The target was a DUF2750 domain-containing protein from Mucilaginibacter, possibly represented here by a single domain.

Target sequence: MESPEIVKHTWQQLVERLTTRFNSEGYQVVQFQHHDQVFGSCYIIWSNNQEALRLTWDGKECWFLLEETMLPISAQSPWQEIIVMPFDPDEHDALYAKTLIDDIMDSLE

Starting minibinder sequence: HHEEEEEEELSEEDKIRLFDLMSELRKLAAKTRKAFAGNNELAQEAFALREEFYNAKDNLLFLDLSEEEAEEQFEIMENAKAEIRALIAEAQQ

In silico complex, binder last:
């Protein structure tokens, strides 16, 4: 029960921090998948007029994945990994989640 | 002649080299997003170079490579990084 909430909370904080950063770089949210998820997957996409960035929580692999691709977005888009951060909701706590978020944000500078 | 192929882990030195290359490319990608805003041709060229980089990384992580083959993949990664850096430098003139 508490494991799904830590993922959801971590996701929300990541999305807030990343949206602020990417908005300042000229990107806007263009798509998202909203689910009430236990071990499920969700994503959000930001785009400018050239490129798109995607954050994914993969509930099967248990990682946050940040990727990019060139426009236009299609089923055949070659999404390239920027960063992969494992997150095991059964082992990792709120302190780990904070460190993970900080590490992702620092690696984008 | 009974040599079985076993997945070999990268040496500690190669793991560090790979980590450093990944970190450097991430920083370069952030720079290309800014430097090539509004220049789709340069952005696409840099994206193709990143594809070459990531393909070589995947080969290092998931294929059973000889020492020579692994060094070839590292050289592909280094060359792609250098080319991206050169594109950024030209755009900033």
């Amino acid at each position: 029960m508490e494991s799904p909430e830590i993922v959801k909370h971590t996701w929300q904080q990541l999305v807030e921090r990343l949206t602020t950063r990417f908005n300042s770089e000229g990107y806007q949210v263009v798509q998202f998948q909203h689910h009430d998820q236990v071990f499920g997957s969700c994503y959000i996409i930001w785009s400018n007029n050239q490129e798109a960035l995607r954050l994914t929580w993969d509930g099967k692999e248990c990682w946050f994945l940040l990727e990019e691709t060139m426009l236009p977005i299609s089923a055949q888009s070659p999404w390239q990994e920027i960063i992969v951060m494992p997150f095991d909701p059964d082992e990792h706590d709120a302190l780990y989640a904070k460190t993970l978020i900080d590490d992702i944000m620092d690696s984008l500078e | 002649h009974h040599e079985e192929e076993e997945e070999e882990e990268l040496s500690e030195e190669d793991k560090i080299r790979l980590f450093d290359l990944m970190s450097e490319l991430r920083k370069l990608a952030a720079k290309t997003r800014k430097a090539f805003a509004g220049n789709n041709e340069l952005a696409q060229e840099a994206f193709a170079l990143r594809e070459e980089f990531y393909n070589a990384k995947d080969n290092l992580l998931f294929l059973d490579l000889s020492e020579e083959e692994a060094e070839e993949q590292f050289e592909i990664m280094e060359n792609a990084k250098a080319e991206i850096r050169a594109l950024i430098a030209e755009a900033q003139q």

All structures and binding outcomes described here were predicted by computer, not measured.

The first round introduced F47L+K57N into the starting design, and the variant scored below it. Phe47, on the binder's third helix, had rested against Glu68, Thr69, Met70, Pro78 and Gln80 of the target, with a backbone hydrogen bond to Gln80. Further along that helix, Lys57 had formed a salt bridge with target Glu81. The variant could not be placed reliably on the target. Leucine lacks the broad face of an aromatic ring and asparagine carries no charge, so either mutation could have been responsible. The starting sequence remained the working design.

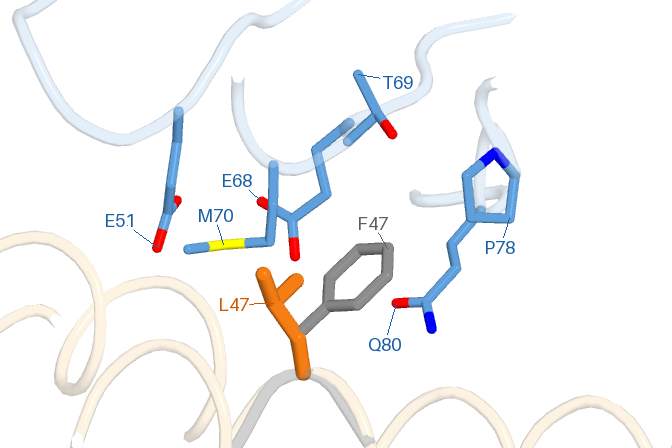
F47L overlaid on the earlier design's pose near target Glu68, Met70, Pro78 and Gln80, with the old side chain in gray, the new one in orange and target residues in blue. In every panel, a dashed line is a polar contact in that particular model; the description keeps to bonds found in a majority of the models.

In round 2, R50H was predicted to be severely damaging. Binder Arg50, about a turn from Phe47, had linked two strand residues of the target through a salt bridge to Glu68 and a hydrogen bond to Gln80. With histidine, the model found no convincing binding arrangement. Histidine is shorter and mostly uncharged at neutral pH, so it probably could supply neither the reach nor the charge that Glu68 called for. Arginine was retained.

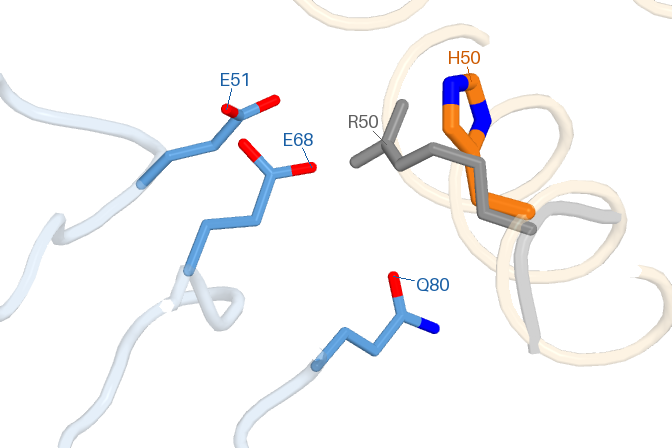
R50H superimposed on the earlier design's pose, with target Glu51, Glu68 and Gln80.

Round 3 tested F47M, which the calculation disfavored. No dependable complex emerged to show whether methionine could cover the target surface around Met70 and Pro78. Because the mutation was made alone, it suggested that hydrophobicity was not sufficient at binder position 47, and that a flexible chain was a poor substitute for a rigid, flat ring. The working design was unchanged.

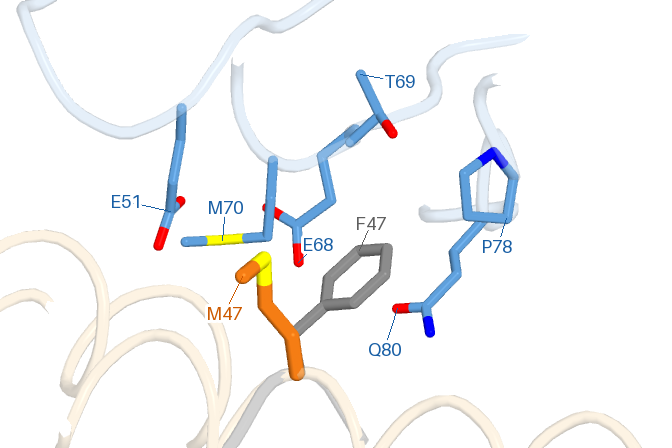
F47M placed on the earlier design's pose, beside target Glu68, Thr69, Met70, Pro78 and Gln80.

The R26Y variant of round 4 was predicted to bind worse. From the binder's second helix, Arg26 had lain against target Ile82, Ile83 and Ser107 and hydrogen-bonded to the Ile82 backbone. Arginine can offer its aliphatic stem to nonpolar neighbors while its tip donates hydrogen bonds, a combination that the stiffer, uncharged tyrosine may have failed to reproduce. The variant's position on the target was too uncertain to confirm this, and it was discarded.

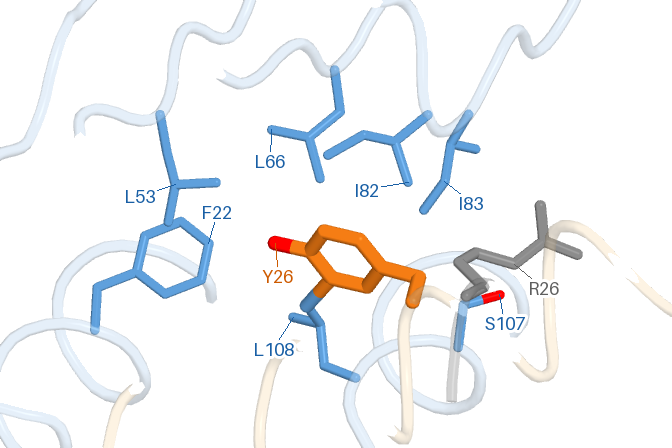
R26Y and surrounding target residues, including Ile82, Ile83, Ser107 and Leu108.

Round 5 brought Y54N, which was predicted to be advantageous. Tyr54, on the binder's third helix, had leaned on target Gln80 and hydrogen-bonded to the backbone of Glu81. Asparagine instead made a hydrogen bond to Gln80. A compact amide, able both to donate and to accept hydrogen bonds, may have suited this polar stretch of strand better than a bulky ring. Y54N was carried into the working design.

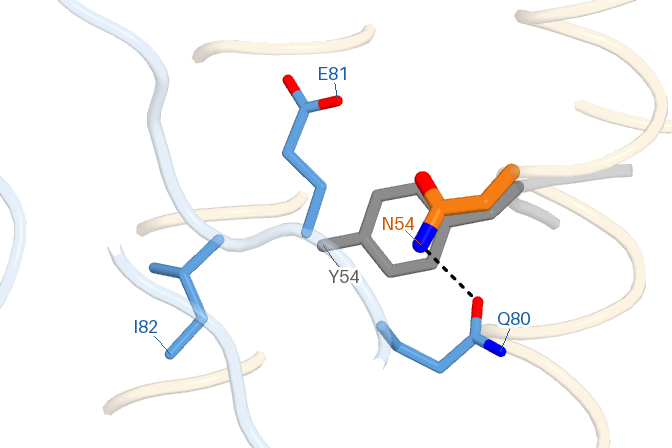
Y54N alongside target Gln80, Glu81 and Ile82.

With E51Q, in round 6, the score was essentially unchanged. Binder Glu51, also on the third helix, had packed against target Gln80, and glutamine did the same. The two side chains are nearly identical in size and shape, so the contact did not appear to depend on a negative charge. The mutation was not adopted in this round.

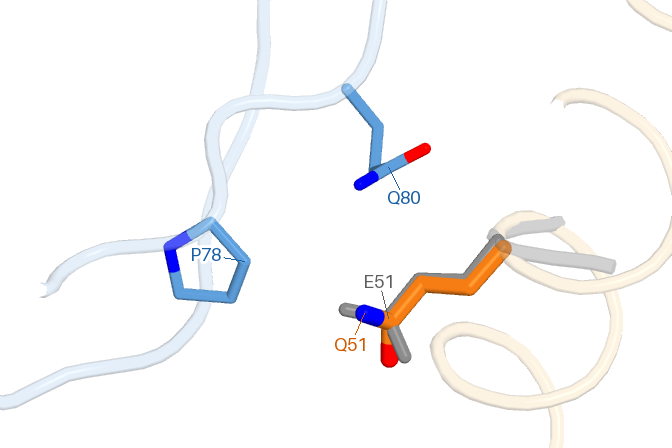
E51Q next to target Pro78 and Gln80.

A37V, made in round 7, scored above the working design. The residue sat in the loop between the binder's second and third helices, and it only grazed target Gln50 as either alanine or valine. Elsewhere, binder Arg33 gained packing against target Glu68, while binder Phe47 and Arg50 lost theirs. These contacts did not clearly explain the improvement, although the branched valine might have subtly altered how the loop and helices sat. A37V joined Y54N in the working design.

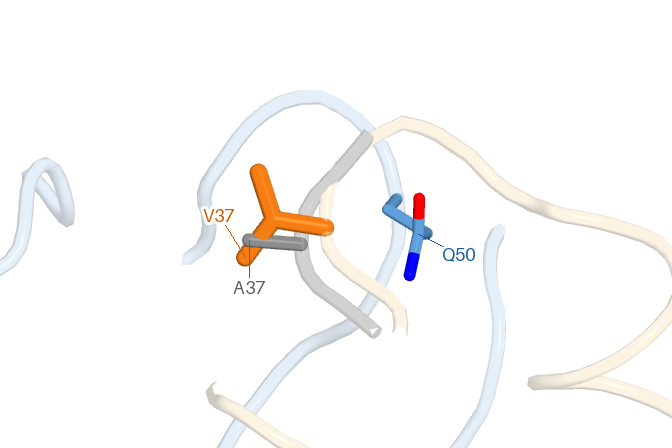
A37V in the vicinity of target Gln50.

In round 8, the calculation strongly disfavored F47N. The binder's Phe47 had at this stage been covering target Thr69, Met70, Pro78 and Gln80, and the asparagine variant had no well-defined docking position. A small polar amide would be expected to leave the nonpolar surfaces of the methionine and proline poorly covered, giving up both the ring's shape and its hydrophobicity. Phenylalanine stayed.

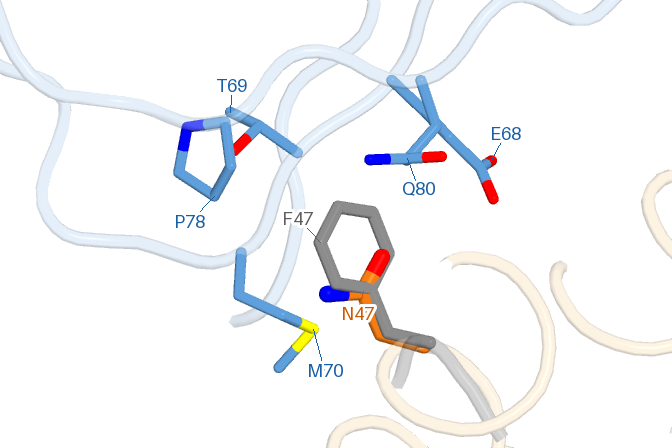
F47N shown with target Glu68, Thr69, Met70, Pro78 and Gln80.

Round 9 introduced E45Q, which was predicted to be tolerated, with no appreciable gain or loss. Although position 45 belonged to the binder's third helix, neither glutamate nor glutamine made a persistent contact with the target. Removing a charge away from the binding face apparently mattered little, and the mutation was left out.

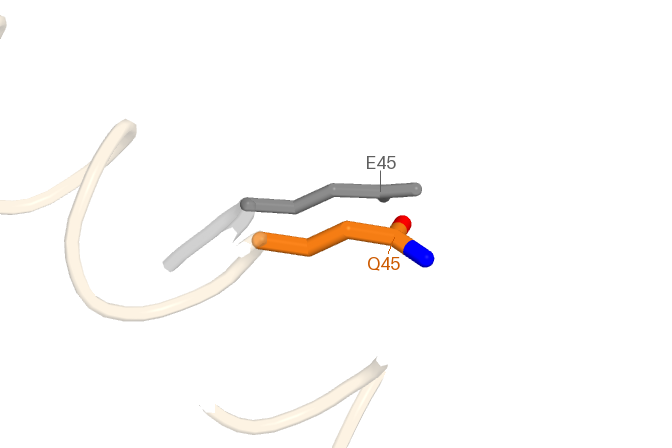
E45Q, with no target residue near enough to be drawn.

The A43Y variant of round 10 scored far below the working design. Ala43, early in the binder's third helix, had sat against Gln50 in a target loop. Tyrosine kept that contact and also packed against and hydrogen-bonded to target Glu51. Meanwhile, binder Arg50 gained a hydrogen bond to the target's Glu81 backbone, and packing on target Glu68 passed from binder Arg33 to Phe47. The added contacts did not account for the decline. One possibility was that the large ring disturbed a close fit that alanine had allowed, and alanine was kept.

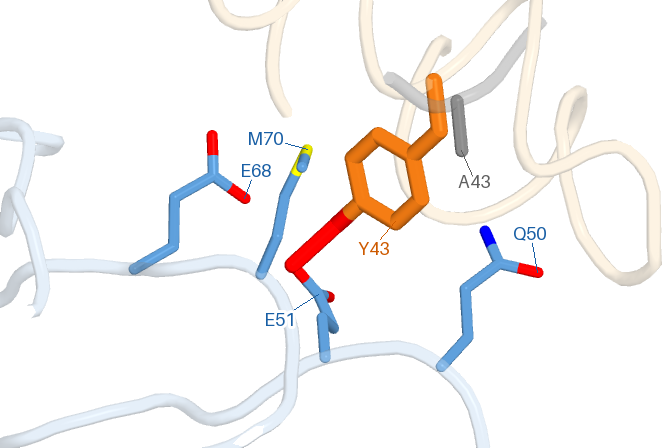
A43Y among target Gln50, Glu51, Glu68 and Met70.

F47I followed in round 11 and was predicted to bind much worse. The packing of binder Phe47 on target Thr69, Met70, Pro78 and Gln80 gave way to a complex that could not be modelled with confidence. Isoleucine is strongly hydrophobic, but it branches close to the backbone and presents no flat face. Taken with the methionine and asparagine results, its rejection pointed to the size and shape of the ring as the likely requirement.

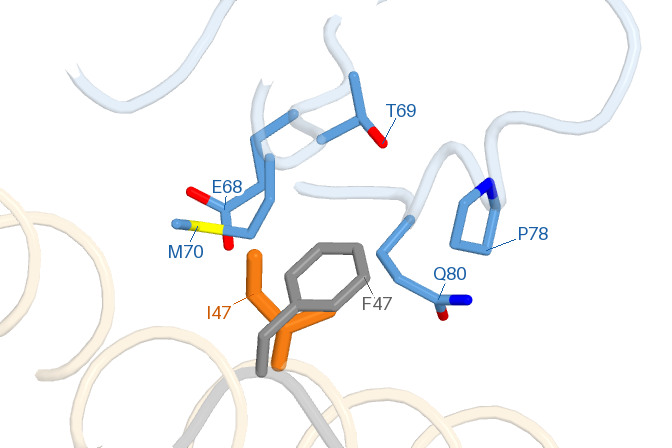
F47I set against target Glu68, Thr69, Met70, Pro78 and Gln80.

In round 12, E51L was disfavored by the calculation. Binder Glu51 made only marginal contact with target Gln80 in the working design, whereas leucine packed against it, and binder Arg50 gained a hydrogen bond to the target's Glu81 backbone. Closer contact again brought no predicted benefit. Since glutamine had been tolerated here, the position may have needed a polar group, with leucine ill suited to lying beside the target's amide. The working design was left as it was.

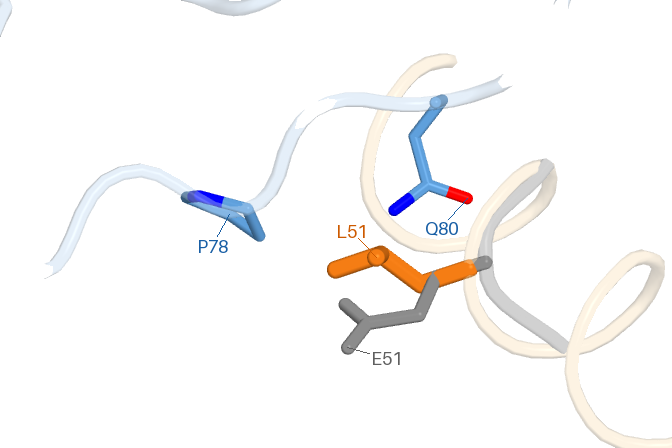
E51L close to target Pro78 and Gln80.

Round 13 applied R26Y to the design now carrying A37V+Y54N, and the mutation was predicted to be highly damaging. This time a complex could be modelled, with tyrosine touching target Ile82, Ile83 and Ser107 just as arginine had. However, binder Arg33 lost its salt bridge and packing with target Glu68, instead pairing with target Glu25 and resting on Tyr27, while binder Phe47 regained contact with Glu68. The ring may therefore have shifted the second helix, though the cause was uncertain. Tyrosine had now been disfavored in both backgrounds, and Arg26 was retained.

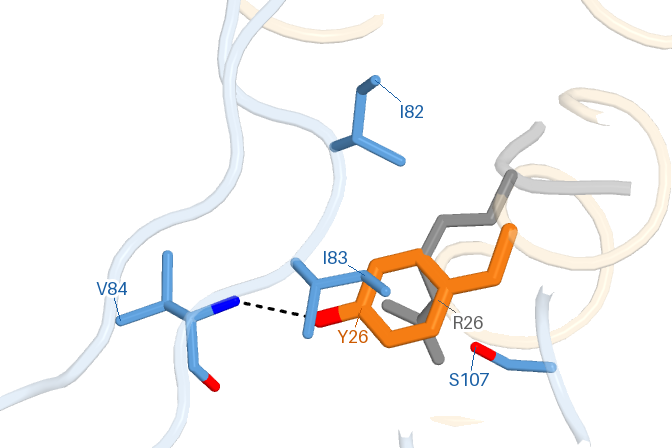
R26Y beside target Ile82, Ile83, Val84 and Ser107.

The combination A43R+E51Q, in round 14, scored below the working design. Where binder Ala43 had simply packed on target Gln50, arginine also hydrogen-bonded to it, reached target Met70 and formed a salt bridge with target Glu51. Binder Gln51 only brushed target Pro78 and Gln80. Elsewhere, binder Phe36 lost its backbone hydrogen bond to target Gln50, and Phe47 gained packing on target Glu68. Binder Arg33 left Glu68 for target Glu25 and the Leu108 backbone. The earlier results with E51Q and A43Y made bulk at position 43 the likelier cause, but A43R was not tested alone. Neither mutation was kept.

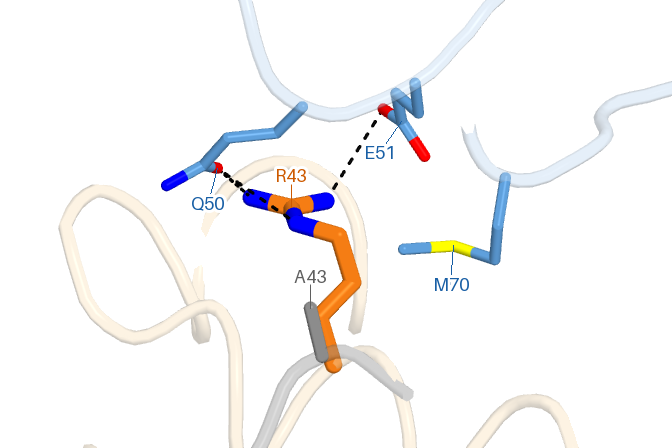
A43R with target Gln50, Glu51 and Met70.

In round 15, R26G+F47Q was predicted to bind far worse. Glycine removed the binder side chain that had lain on target Ile82, Ile83 and Ser107, and it also tends to destabilize helices. Glutamine put a flexible polar chain in place of the ring over target Met70 and Pro78. No credible complex was obtained, and the pair was rejected. The result agreed with earlier losses at both positions, though it could not be apportioned between them.

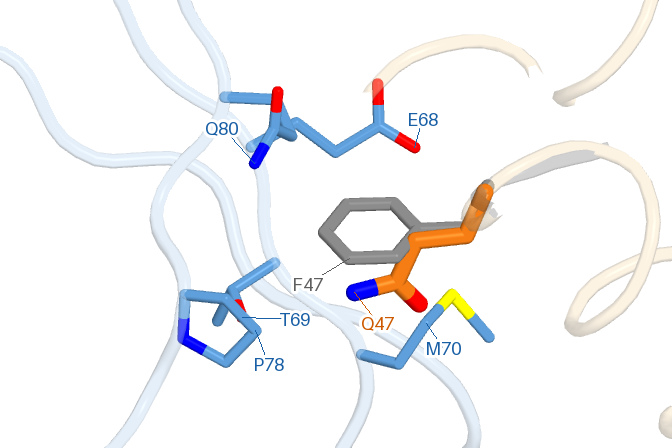
F47Q mapped onto the earlier design's pose, near target Glu68, Thr69, Met70, Pro78 and Gln80.

Round 16 combined H2S+E51Q, and the calculation strongly favored the variant. Position 2, in the binder's first helix, had no lasting target contact as histidine or serine. Binder Gln51 packed against target Gln80, which glutamate had only skimmed, and binder Phe47 and Arg50 regained packing on target Glu68 as Arg33 lost it. A neutral amide might sit more comfortably than glutamate near this acidic surface. Yet E51Q alone had made no difference before A37V was present, and H2S was never tested separately, so neither could be credited individually. The contacts did not explain the size of the gain. Both mutations entered the working design.

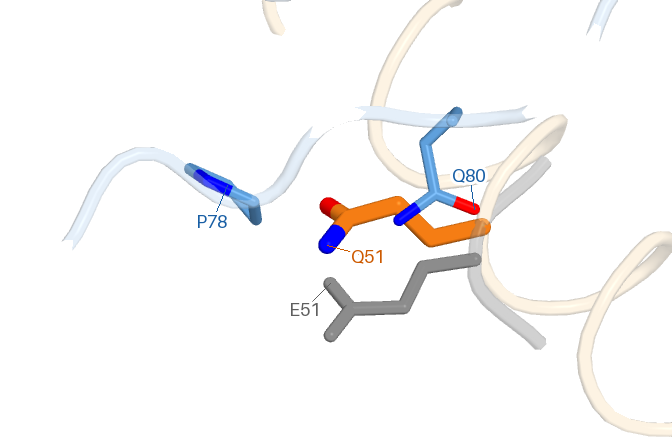
E51Q adjacent to target Pro78 and Gln80.

This variant, H2S+A37V+E51Q+Y54N relative to the start, was the best design overall. It had a confidently modelled interface and was predicted to bind far better than the starting design.

Final minibinder sequence: HSEEEEEEELSEEDKIRLFDLMSELRKLAAKTRKAFVGNNELAQEAFALRQEFNNAKDNLLFLDLSEEEAEEQFEIMENAKAEIRALIAEAQQ

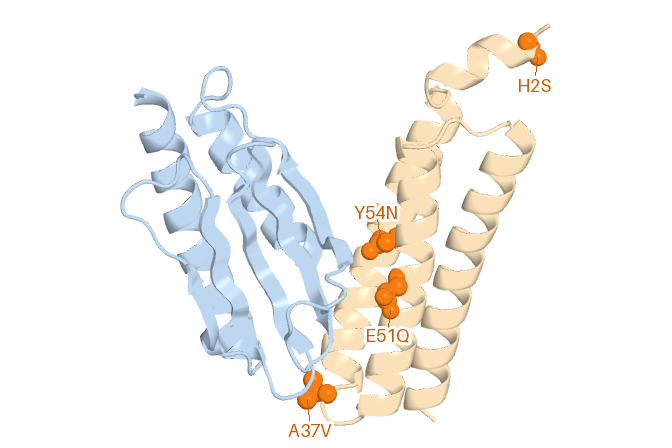
The whole final complex, with the target in pale blue, the binder in pale orange and the side chains that differ from the start as orange spheres.

Overall, the predictions favored a binder that presented its second and third helices to the target's strands and neighboring loops. Binder position 47 called for phenylalanine, spread over target Glu68, Thr69, Met70, Pro78 and Gln80, although no other aromatic residue was tried. Long, positively charged side chains suited the target's glutamates, with binder Arg33 and Arg50 pairing with Glu68 and Lys57 with Glu81. Of these, only Arg50 was tested alone. Arginine was also preferred at binder position 26, where it lay along target Ile82, Ile83 and Ser107 and hydrogen-bonded to the Ile82 backbone.

Around target Gln80, the calculation favored neutral amides: binder Asn54, which in the final model hydrogen-bonded to both Gln80 and the Glu81 backbone, and, less certainly, Gln51. Near target Gln50, it favored a small alanine at binder position 43 and valine at 37, with the backbones of binder Phe36 and Gly38 supplying hydrogen bonds. The predictions argued against nonaromatic residues at binder position 47, histidine at 50, tyrosine at 26, leucine at 51 and bulky side chains at 43, even where a replacement added contacts.